Side-chain swaps in an antibody Fv designed against antihemorrhagic factor cHLP-A

The target was a fetuin-A-type cystatin domain of antihemorrhagic factor cHLP-A, from the pit viper Gloydius brevicauda. The site lay mainly across beta strands bearing both hydrophobic and charged side chains, and extended to a proline-rich loop near the N terminus and to nearby helical segments.

Target sequence: RNCPKCPILLPPNDPHVVDSVEYVLNKHNEKLSGHVYEVLEISRGQHKYEPEAFYVEFAIVEVNCTAQEARDGHHQCHPYTAGEDHIAFCRATVFRSHASLEKPKDENFESDCV

Starting Fv sequence: VH: QVQLVQSGAEVKKPGSSVKVSCKASGGFRNFLTIHWVRQAPGQGLEWMGIIVPVFGTAYYNQRFKGRVTITADESTSTAYMELSSLRSEDTAVYYCARLLVWVRFKGLRDVWGQGTLVTVSS VL: DIVMTQTPLSLSVTPGQPASISCRSSQSLLDIYGNTNLHWYLQKPGQSPQLLIYEASNRASGVPDRFSGSGSGTDFTLKISRVEAEDVGVYYCMQSFQWPLTFGQGTKLEIK

Here is the predicted structure of the unmutated complex.
């Protein structure tokens, strides 16, 4: 690339993109008292610099499980497929520490789900 | 029953621009992404770009970057592809489509518009 | 860009006989989920393309079971166990592993 500080578009299956989406989804689900969501589709991922971060856009779909039921390996969780009320569209920026190549720390992210 | 319905055929002169519309029945929430694909007469399929309509973010095949702009108007549930500086080799059928790329949910069906023929001639 | 190469480019088949179409990618299409990002489309005469097989081996909704896909890594095959008249058209493989999305050149299937 001719611009080392410019964001780089990543394929949606890039490991950092997937990890970032999963992290944001987990935080979204922690706030819920009813059914939880699963990733429906990851549509965009970017590696940003200054500060180093991953920007992601993805859709999530409500499943017929609570958080406890989803953790219990005996339940089959099925996504709701009828009606737009069960789908949310999220975008997020997940920041990376200068000292770490690991997952995001201290919930250093911004997100918006609509 | 979801559908993508495209604007009609166009005849354009070299150097001009064309803007093809693609209306999503039932709104954009049934279409997580909209792709644009073209097919020159007697030729194969060529991917042009993608938009996430809810956020309006687009990405283009570098072969078209600088000439193609993809947008979406959520109020009318319509996506647009504009191709500028037209050349005779841009004569093609242009499709908008909901492709099943990177989708984790099984059971979805792809959806293609009917295609829009754009003819570029002097 | 990932180059997708199809063989043969044209295929003429007697009704009721099997058909086989090969697709080769210039690099592996396996992602971190274990899915192979290779898909097959059919474009019937005068129609838009339609998805037949997704992720190498899964039939799309409404696709007859005489269609099957197989393969891994870089080599993939679409098979039709008994070709019918409605199967005529151009078959494309397509990869969604990375940007830009790319298609094979197409394989035209005809009835002889």
């Amino acid at each position: 690339r001719n611009c080392p500080k410019c964001p780089i578009l990543l394929p949606p299956n890039d490991p950092h993109v997937v990890d970032s989406v999963e992290y944001v989804l987990n935080k979204h689900n922690e706030k819920l008292s009813g059914h939880v969501y699963e990733v429906l589709e990851i549509s965009r991922g970017q590696h940003k610099y200054e500060p180093e971060a991953f920007y992601v856009e993805f859709a999530i779909v409500e499943v017929n499980c609570t958080a406890q039921e989803a953790r219990d390996g005996h339940h089959q969780c099925h996504p709701y497929t009828a009606g737009e009320d069960h789908i949310a569209f999220c975008r997020a920026t997940v920041f990376r520490s200068h000292a770490s190549l690991e997952k995001p720390k201290d919930e250093n992210f911004e997100s918006d789900c609509v | 029953q979801v559908q993508l319905v495209q604007s009609g055929a166009e005849v354009k002169k070299p150097g001009s621009s064309v803007k093809v519309s693609c209306k999503a029945s039932g709104g954009f929430r049934n279409f997580l992404t909209i792709h644009w694909v073209r097919q020159a007469p007697g030729q194969g399929l060529e991917w042009m770009g993608i938009i996430v309509p809810v956020f309006g973010t687009a990405y283009y095949n570098q072969r078209f970057k600088g000439r193609v702009t993809i947008t979406a108007d959520e109020s009318t549930s319509t996506a647009y592809m504009e191709l500028s500086s037209l050349r005779s080799e841009d004569t093609a059928v242009y499709y908008c489509a909901r492709l099943l790329v990177w989708v984790r949910f099984k059971g979805l069906r792809d959806v293609w518009g009917q295609g829009t023929l754009v003819t570029v001639s002097s | 860009d990932i180059v997708m190469t199809q063989t043969p480019l044209s295929l003429s088949v007697t009704p009721g006989q099997p058909a086989s179409i090969s697709c080769r990618s210039s690099q592996s299409l396996l992602d971190i989920y274990g899915n192979t990002n290779l898909h097959w489309y059919l474009q019937k005469p005068g129609q838009s393309p339609q998805l037949l097989i997704y992720e190498a081996s899964n039939r799309a909704s409404g696709v007859p079971d005489r269609f099957s896909g197989s393969g891994s890594g870089t080599d993939f095959t679409l098979k039709i166990s008994r070709v019918e008249a409605e199967d005529v058209g151009v078959y494309y493989c397509m990869q969604s592993f990375q940007w830009p999305l790319t298609f094979g050149q197409g394989t035209k299937l005809e009835i002889k």

Binder residues are marked HC (heavy chain) or LC (light chain), and numbering runs sequentially along each chain, not by an antibody scheme. All structures and changes in binding described here were computed, and none was measured. Each trial was made on, and compared with, the best design up to that point, called the parent sequence.

Trial 1 combined three swaps: HC alanine 58 to threonine, HC tryptophan 102 to phenylalanine and LC alanine 56 to valine. HC Ala58 had hydrogen-bonded through its backbone to target Arg44, HC Trp102 had rested against target Pro12, and LC Ala56 had made no lasting contact. Together the swaps were predicted to be harmless but of no benefit, and the parent sequence was kept. HC Thr58 retained the backbone bond, which needs no particular side chain, and HC Phe102 touched target Pro12 and Glu41, while LC Val56 stayed off the target. A smaller aromatic ring seemed able to cover the proline.

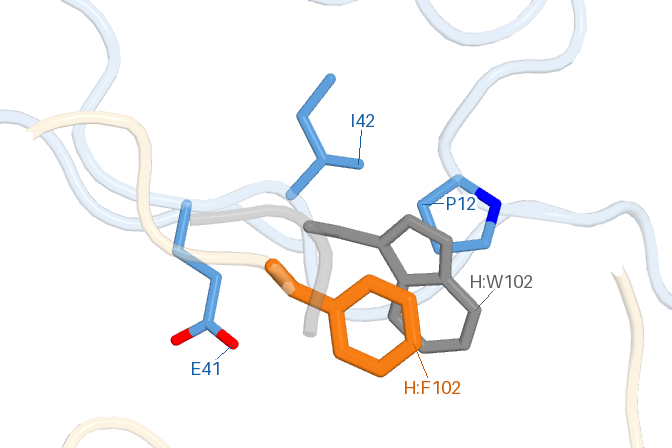
HC tryptophan 102 to phenylalanine, with the old side chain in gray, the new one in orange, and target Pro12, Glu41 and Ile42 in blue. The close-ups each come from a single predicted structure, whose polar contacts are dashed; the text counts only contacts that most of the models share.

Trial 2 changed HC tyrosine 59 to threonine in CDR-H2, where the tyrosine had lain against target Leu9. Computed binding went up by a large margin, and the variant became the parent sequence. HC Thr59 still touched Leu9 and added a hydrogen bond to target Arg44. Threonine carries its hydroxyl much closer to the backbone than tyrosine does, which probably placed it well for the arginine without giving up the nonpolar contact.

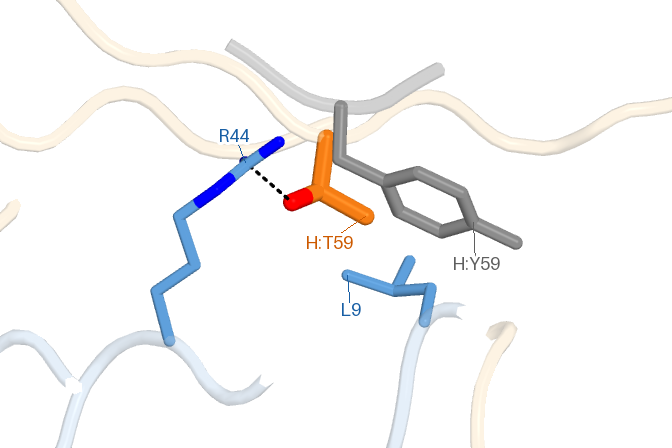
HC tyrosine 59 to threonine, beside target Leu9 and Arg44.

In trial 3 the swap was HC leucine 32 to isoleucine, in CDR-H1. The leucine had contacted target Leu40, Glu41, Ile87 and Phe89. The variant performed about as well as the parent sequence in silico and was not carried forward. HC Ile32 covered nearly the same patch, reaching target Ala59 in place of Ile87, so this largely hydrophobic surface appeared to accept either branching pattern.

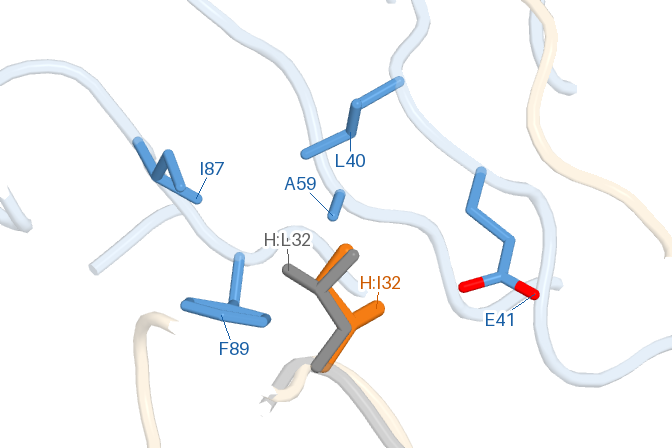
HC leucine 32 to isoleucine, among target Leu40, Glu41, Ala59, Ile87 and Phe89.

Trial 4 changed HC threonine 57 to serine, HC threonine 59 to tyrosine and LC asparagine 37 to aspartate. HC Thr57 had touched target Arg44 and Glu57, hydrogen-bonding to the latter. HC Thr59 had contacted target Leu9 and bonded to Arg44, and LC Asn37 had only grazed target Asn13. The set was predicted to impair binding greatly and was discarded. HC Ser57 kept the bond to Glu57 and LC Asp37 formed one to Asn13, but HC Tyr59 made none to Arg44. Bonds from HC Arg29 and LC Trp99 to the target backbone also disappeared. Given trial 2, the return of tyrosine was the likeliest cause, although the other swaps may have contributed.

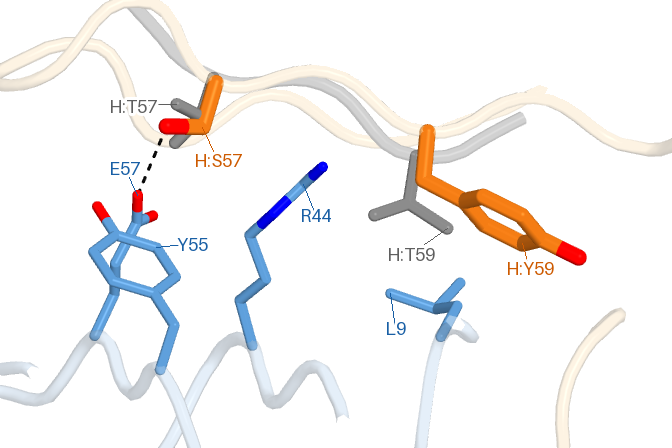
HC threonine 57 to serine and HC threonine 59 to tyrosine, with target Leu9, Arg44, Tyr55 and Glu57.

Trial 5 took HC threonine 57 to aspartate, replacing a side chain that had touched target Arg44 and hydrogen-bonded to target Glu57. Computed binding was essentially unchanged, and the parent sequence stood. HC Asp57 remained against both residues but lost the hydrogen bond and brought a negative charge close to the glutamate. The neighboring positive arginine may have offset that repulsion.

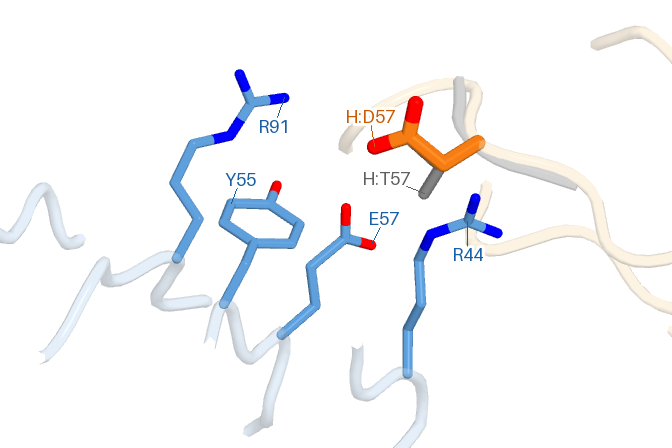
HC threonine 57 to aspartate, near target Arg44, Tyr55, Glu57 and Arg91.

Trial 6 changed HC phenylalanine 55 to tyrosine. This CDR-H2 ring had lain across target Glu57, Phe89, Cys90 and Arg91. The swap was expected to hurt binding and was not kept. HC Tyr55 preserved those contacts and added hydrogen bonds to the backbone of target Phe89, Cys90, Arg91 and Asp112. Meanwhile HC Arg29 lost its contacts with target Glu84, Phe89 and Val114 and formed a salt bridge with target Asp85. That rearrangement, or the cost of stripping water from the added hydroxyl, may have outweighed the new bonds.

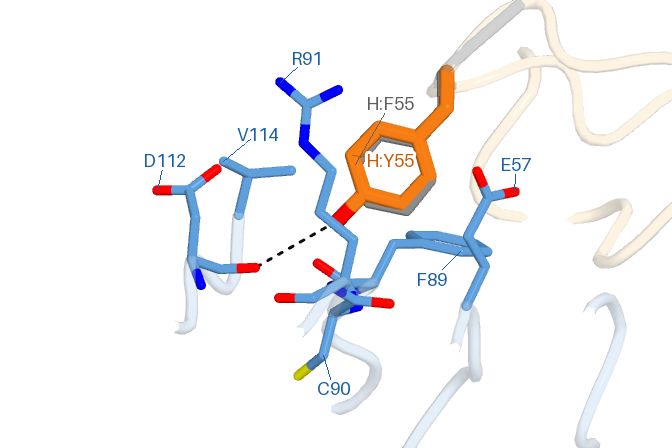
HC phenylalanine 55 to tyrosine, with target Glu57, Phe89, Cys90, Arg91, Asp112 and Val114.

Trial 7 brought together HC valine 52 to leucine, HC phenylalanine 105 to valine and LC alanine 56 to valine. HC Val52 had only skimmed target Ser43 and Glu57, whereas HC Phe105, in CDR-H3, had contacted target Glu38, Leu40, Val61 and Pro79. LC Ala56 had made no lasting contact. The variant slightly outperformed the parent sequence in silico, and all three swaps were carried forward. HC Leu52 reached target Glu57 and Phe89, HC Val105 retained Leu40 and Pro79, and LC Val56 remained off the target. HC Thr33 also gained a hydrogen bond to target Glu41. Better filling at HC position 52 was a plausible reason, but no swap could be credited alone.

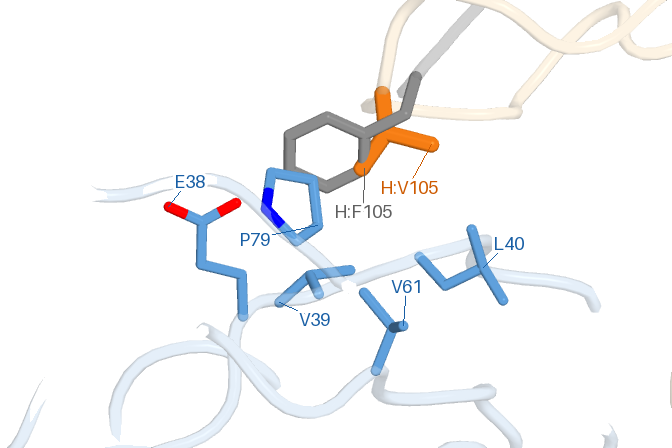
HC phenylalanine 105 to valine, with target Glu38, Val39, Leu40, Val61 and Pro79.

In trial 8 the swap was HC threonine 59 to aspartate. The threonine had touched target Leu9 and hydrogen-bonded to target Arg44. The change was predicted to be neutral, so threonine stayed. HC Asp59 kept the Leu9 contact and formed a salt bridge with Arg44, while HC Thr33 lost its hold on target Glu41. The results at this position suggested that a short side chain offering an oxygen to Arg44 was what mattered, with no net benefit from a full charge.

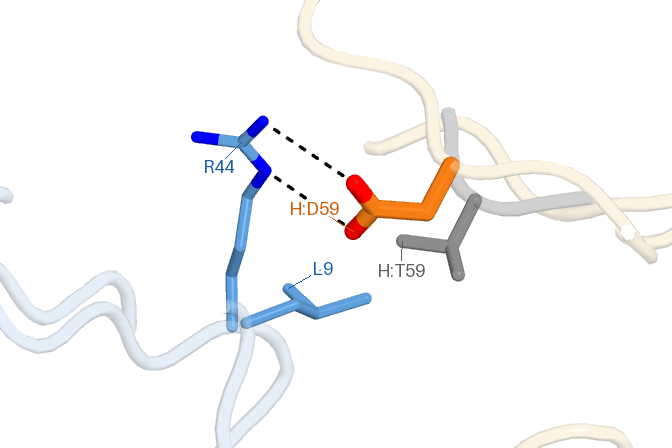
HC threonine 59 to aspartate, beside target Leu9 and Arg44.

Trial 9 changed LC tryptophan 99 to threonine in CDR-L3. The tryptophan had covered target Leu9, Pro11 and Pro12 and hydrogen-bonded to the backbone of target Leu10. Computed binding stayed about level, and the parent sequence was retained. LC Thr99 made no persistent contact with the target. The contacts did not explain why so large a loss cost so little.

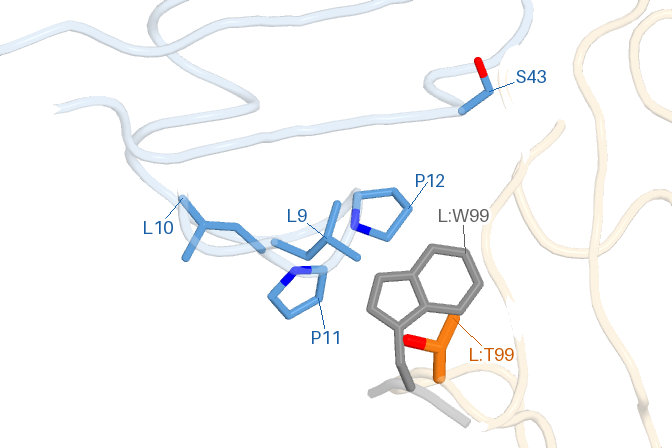
LC tryptophan 99 to threonine, with target Leu9, Leu10, Pro11, Pro12 and Ser43.

Trial 10 changed HC valine 54 to glutamate, at a CDR-H2 position that had leaned on target Phe89. The swap was expected neither to help nor to hurt, and was not adopted. HC Glu54 still touched Phe89 and also reached target Val114. Its methylene groups probably stood in for the valine, while its charge found no salt-bridge partner on the target.

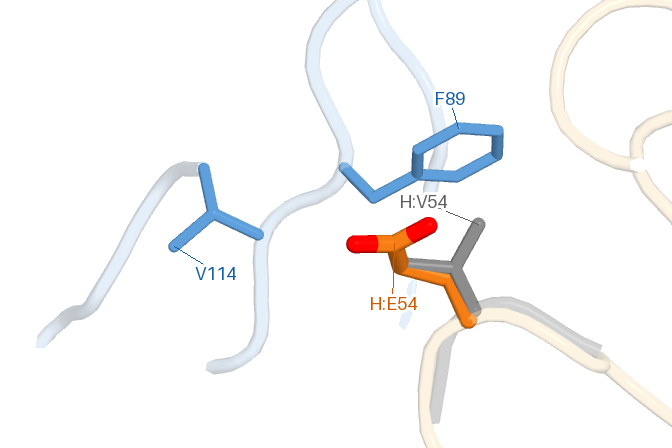
HC valine 54 to glutamate, next to target Phe89 and Val114.

Trial 11 took HC valine 103 to threonine in CDR-H3, where the valine had sat against target Glu41. In silico the variant roughly matched the parent sequence, which remained in place. HC Thr103 hydrogen-bonded to Glu41, but HC Thr33 lost its own bond and contact with that residue. The glutamate appeared simply to have traded partners.

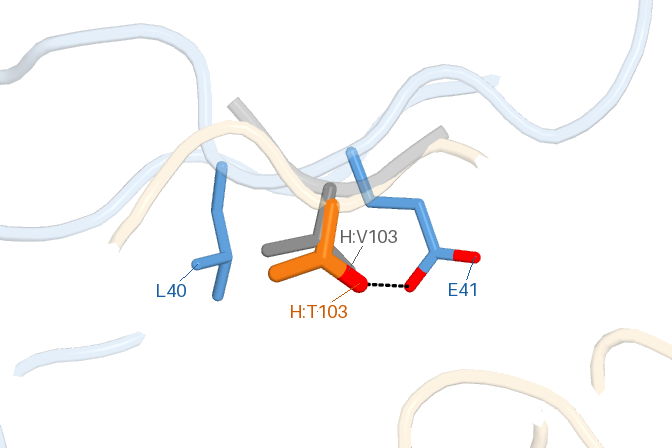
HC valine 103 to threonine, next to target Leu40 and Glu41.

Trial 12 changed HC leucine 52 to asparagine. The leucine had rested against target Glu57 and Phe89. This was predicted to improve binding slightly, and the variant became the parent sequence. HC Asn52 hydrogen-bonded to Glu57 while still touching Phe89, and HC Arg29 gained a backbone hydrogen bond to target Glu84. Asparagine is close to leucine in size, and its amide was probably a better neighbor for a carboxylate than methyl groups were.

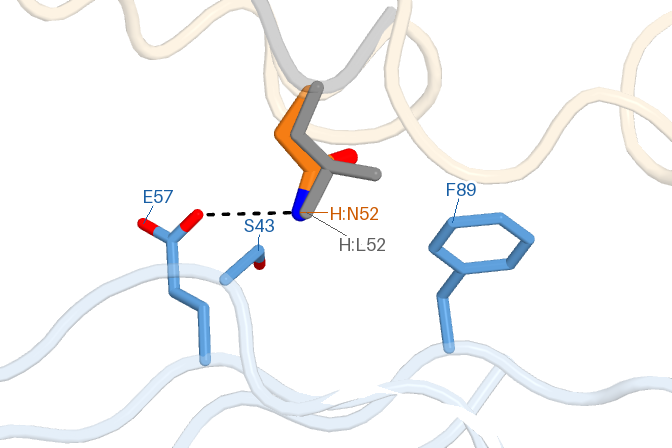
HC leucine 52 to asparagine, with target Ser43, Glu57 and Phe89.

Trial 13 combined HC leucine 32 to arginine, LC tyrosine 33 to valine and LC tryptophan 99 to leucine. HC Leu32 had touched target Leu40 and Glu41. LC Tyr33 had lain against target Pro15 and Val18, hydrogen-bonding to the Pro15 backbone and to target Asp19, and LC Trp99 had engaged the target loop from Leu9 to Pro12. Computed binding went down, and the swaps were dropped. HC Arg32 formed a salt bridge with Glu41, but LC Val33 only brushed Val18 and LC Leu99 had no stable contact. Since removing the tryptophan had been tolerated in trial 9, the likelier causes were the loss of the tyrosine or the placing of a charge against hydrophobic target Leu40, Ala59 and Phe89. The trial could not separate them.

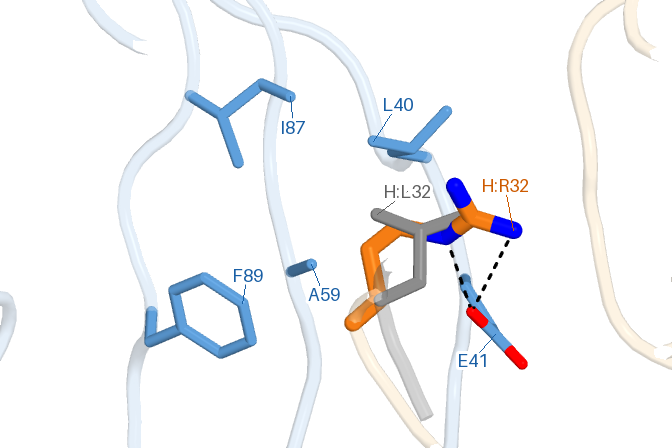
HC leucine 32 to arginine, among target Leu40, Glu41, Ala59, Ile87 and Phe89.

In trial 14 the swap was LC serine 96 to threonine, at a CDR-L3 position in marginal contact with target Asn13. It was predicted to be harmless, without any gain, and was not kept. LC Thr96 engaged Asn13 just as weakly, so the added methyl group apparently had little to touch.

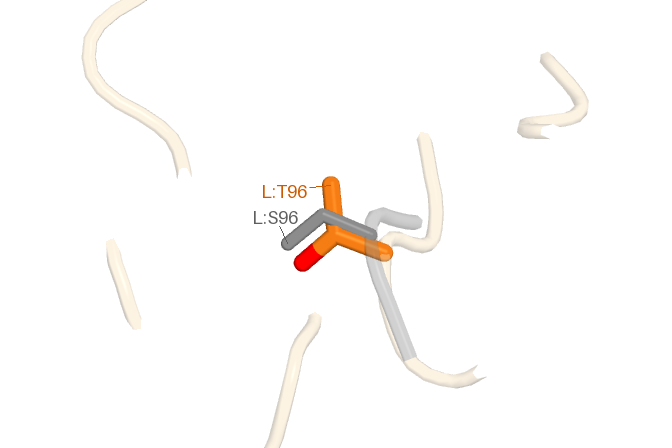
LC serine 96 to threonine, with no target residue near enough to be drawn.

Trial 15 changed LC isoleucine 32 to glycine in CDR-L1, removing a side chain that had touched target Pro15. Computed binding hardly moved, and the parent sequence was kept. LC Gly32 made no lasting contact, while LC Asp31 and the backbone of LC Phe97 engaged target Asn13. Either the proline contact was worth little or these adjustments made up for it.

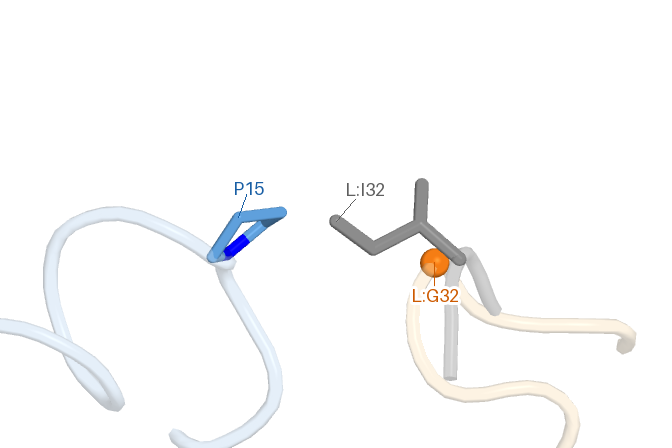
LC isoleucine 32 to glycine, beside target Pro15.

The best design overall was the one from trial 12. It differed from the start by HC valine 52 to asparagine, HC tyrosine 59 to threonine, HC phenylalanine 105 to valine and LC alanine 56 to valine. It far outperformed the starting design in silico, and its interface was predicted with confidence.

Final Fv sequence: VH: QVQLVQSGAEVKKPGSSVKVSCKASGGFRNFLTIHWVRQAPGQGLEWMGIINPVFGTATYNQRFKGRVTITADESTSTAYMELSSLRSEDTAVYYCARLLVWVRVKGLRDVWGQGTLVTVSS VL: DIVMTQTPLSLSVTPGQPASISCRSSQSLLDIYGNTNLHWYLQKPGQSPQLLIYEVSNRASGVPDRFSGSGSGTDFTLKISRVEAEDVGVYYCMQSFQWPLTFGQGTKLEIK

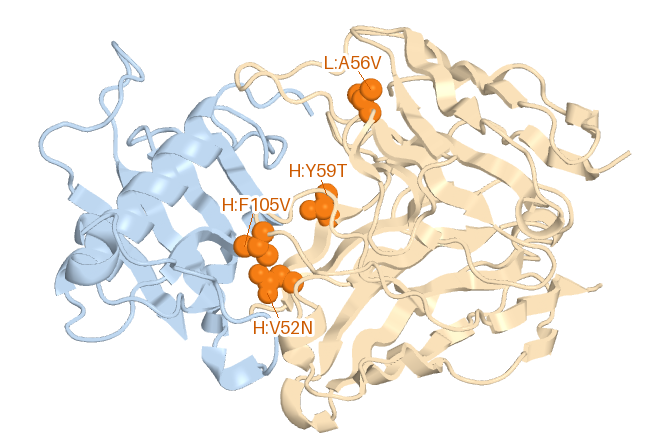
The whole final complex, with the target in pale blue, the binder in pale orange and the side chains that differ from the start as orange spheres.

The predictions favored a binder that met the charged residues of the target's strands with short polar side chains from CDR-H2. The clearest preference was at HC position 59, where threonine or aspartate could engage target Arg44, followed by a slight preference for HC Asn52 opposite target Glu57. Around these, the modelled interface was carried by the unsubstituted ring of HC Phe55 over target Phe89 to Arg91, HC Arg29 by target Glu84 and Phe89, an aliphatic residue at HC position 32 against target Leu40, and HC Thr33 at target Glu41. HC Arg104 paired with Leu40 backbone to backbone, valine sufficed at HC position 105, and LC Tyr33 met the target helix. The single swaps tried at HC positions 54, 57 and 103 and LC positions 32, 96 and 99 made little difference. The predictions disfavored tyrosine at HC positions 59 and 55 and, less certainly because they were tried only together, arginine at HC position 32 and the loss of LC Tyr33. New hydrogen bonds or salt bridges brought no predicted gain when existing polar contacts were lost in exchange.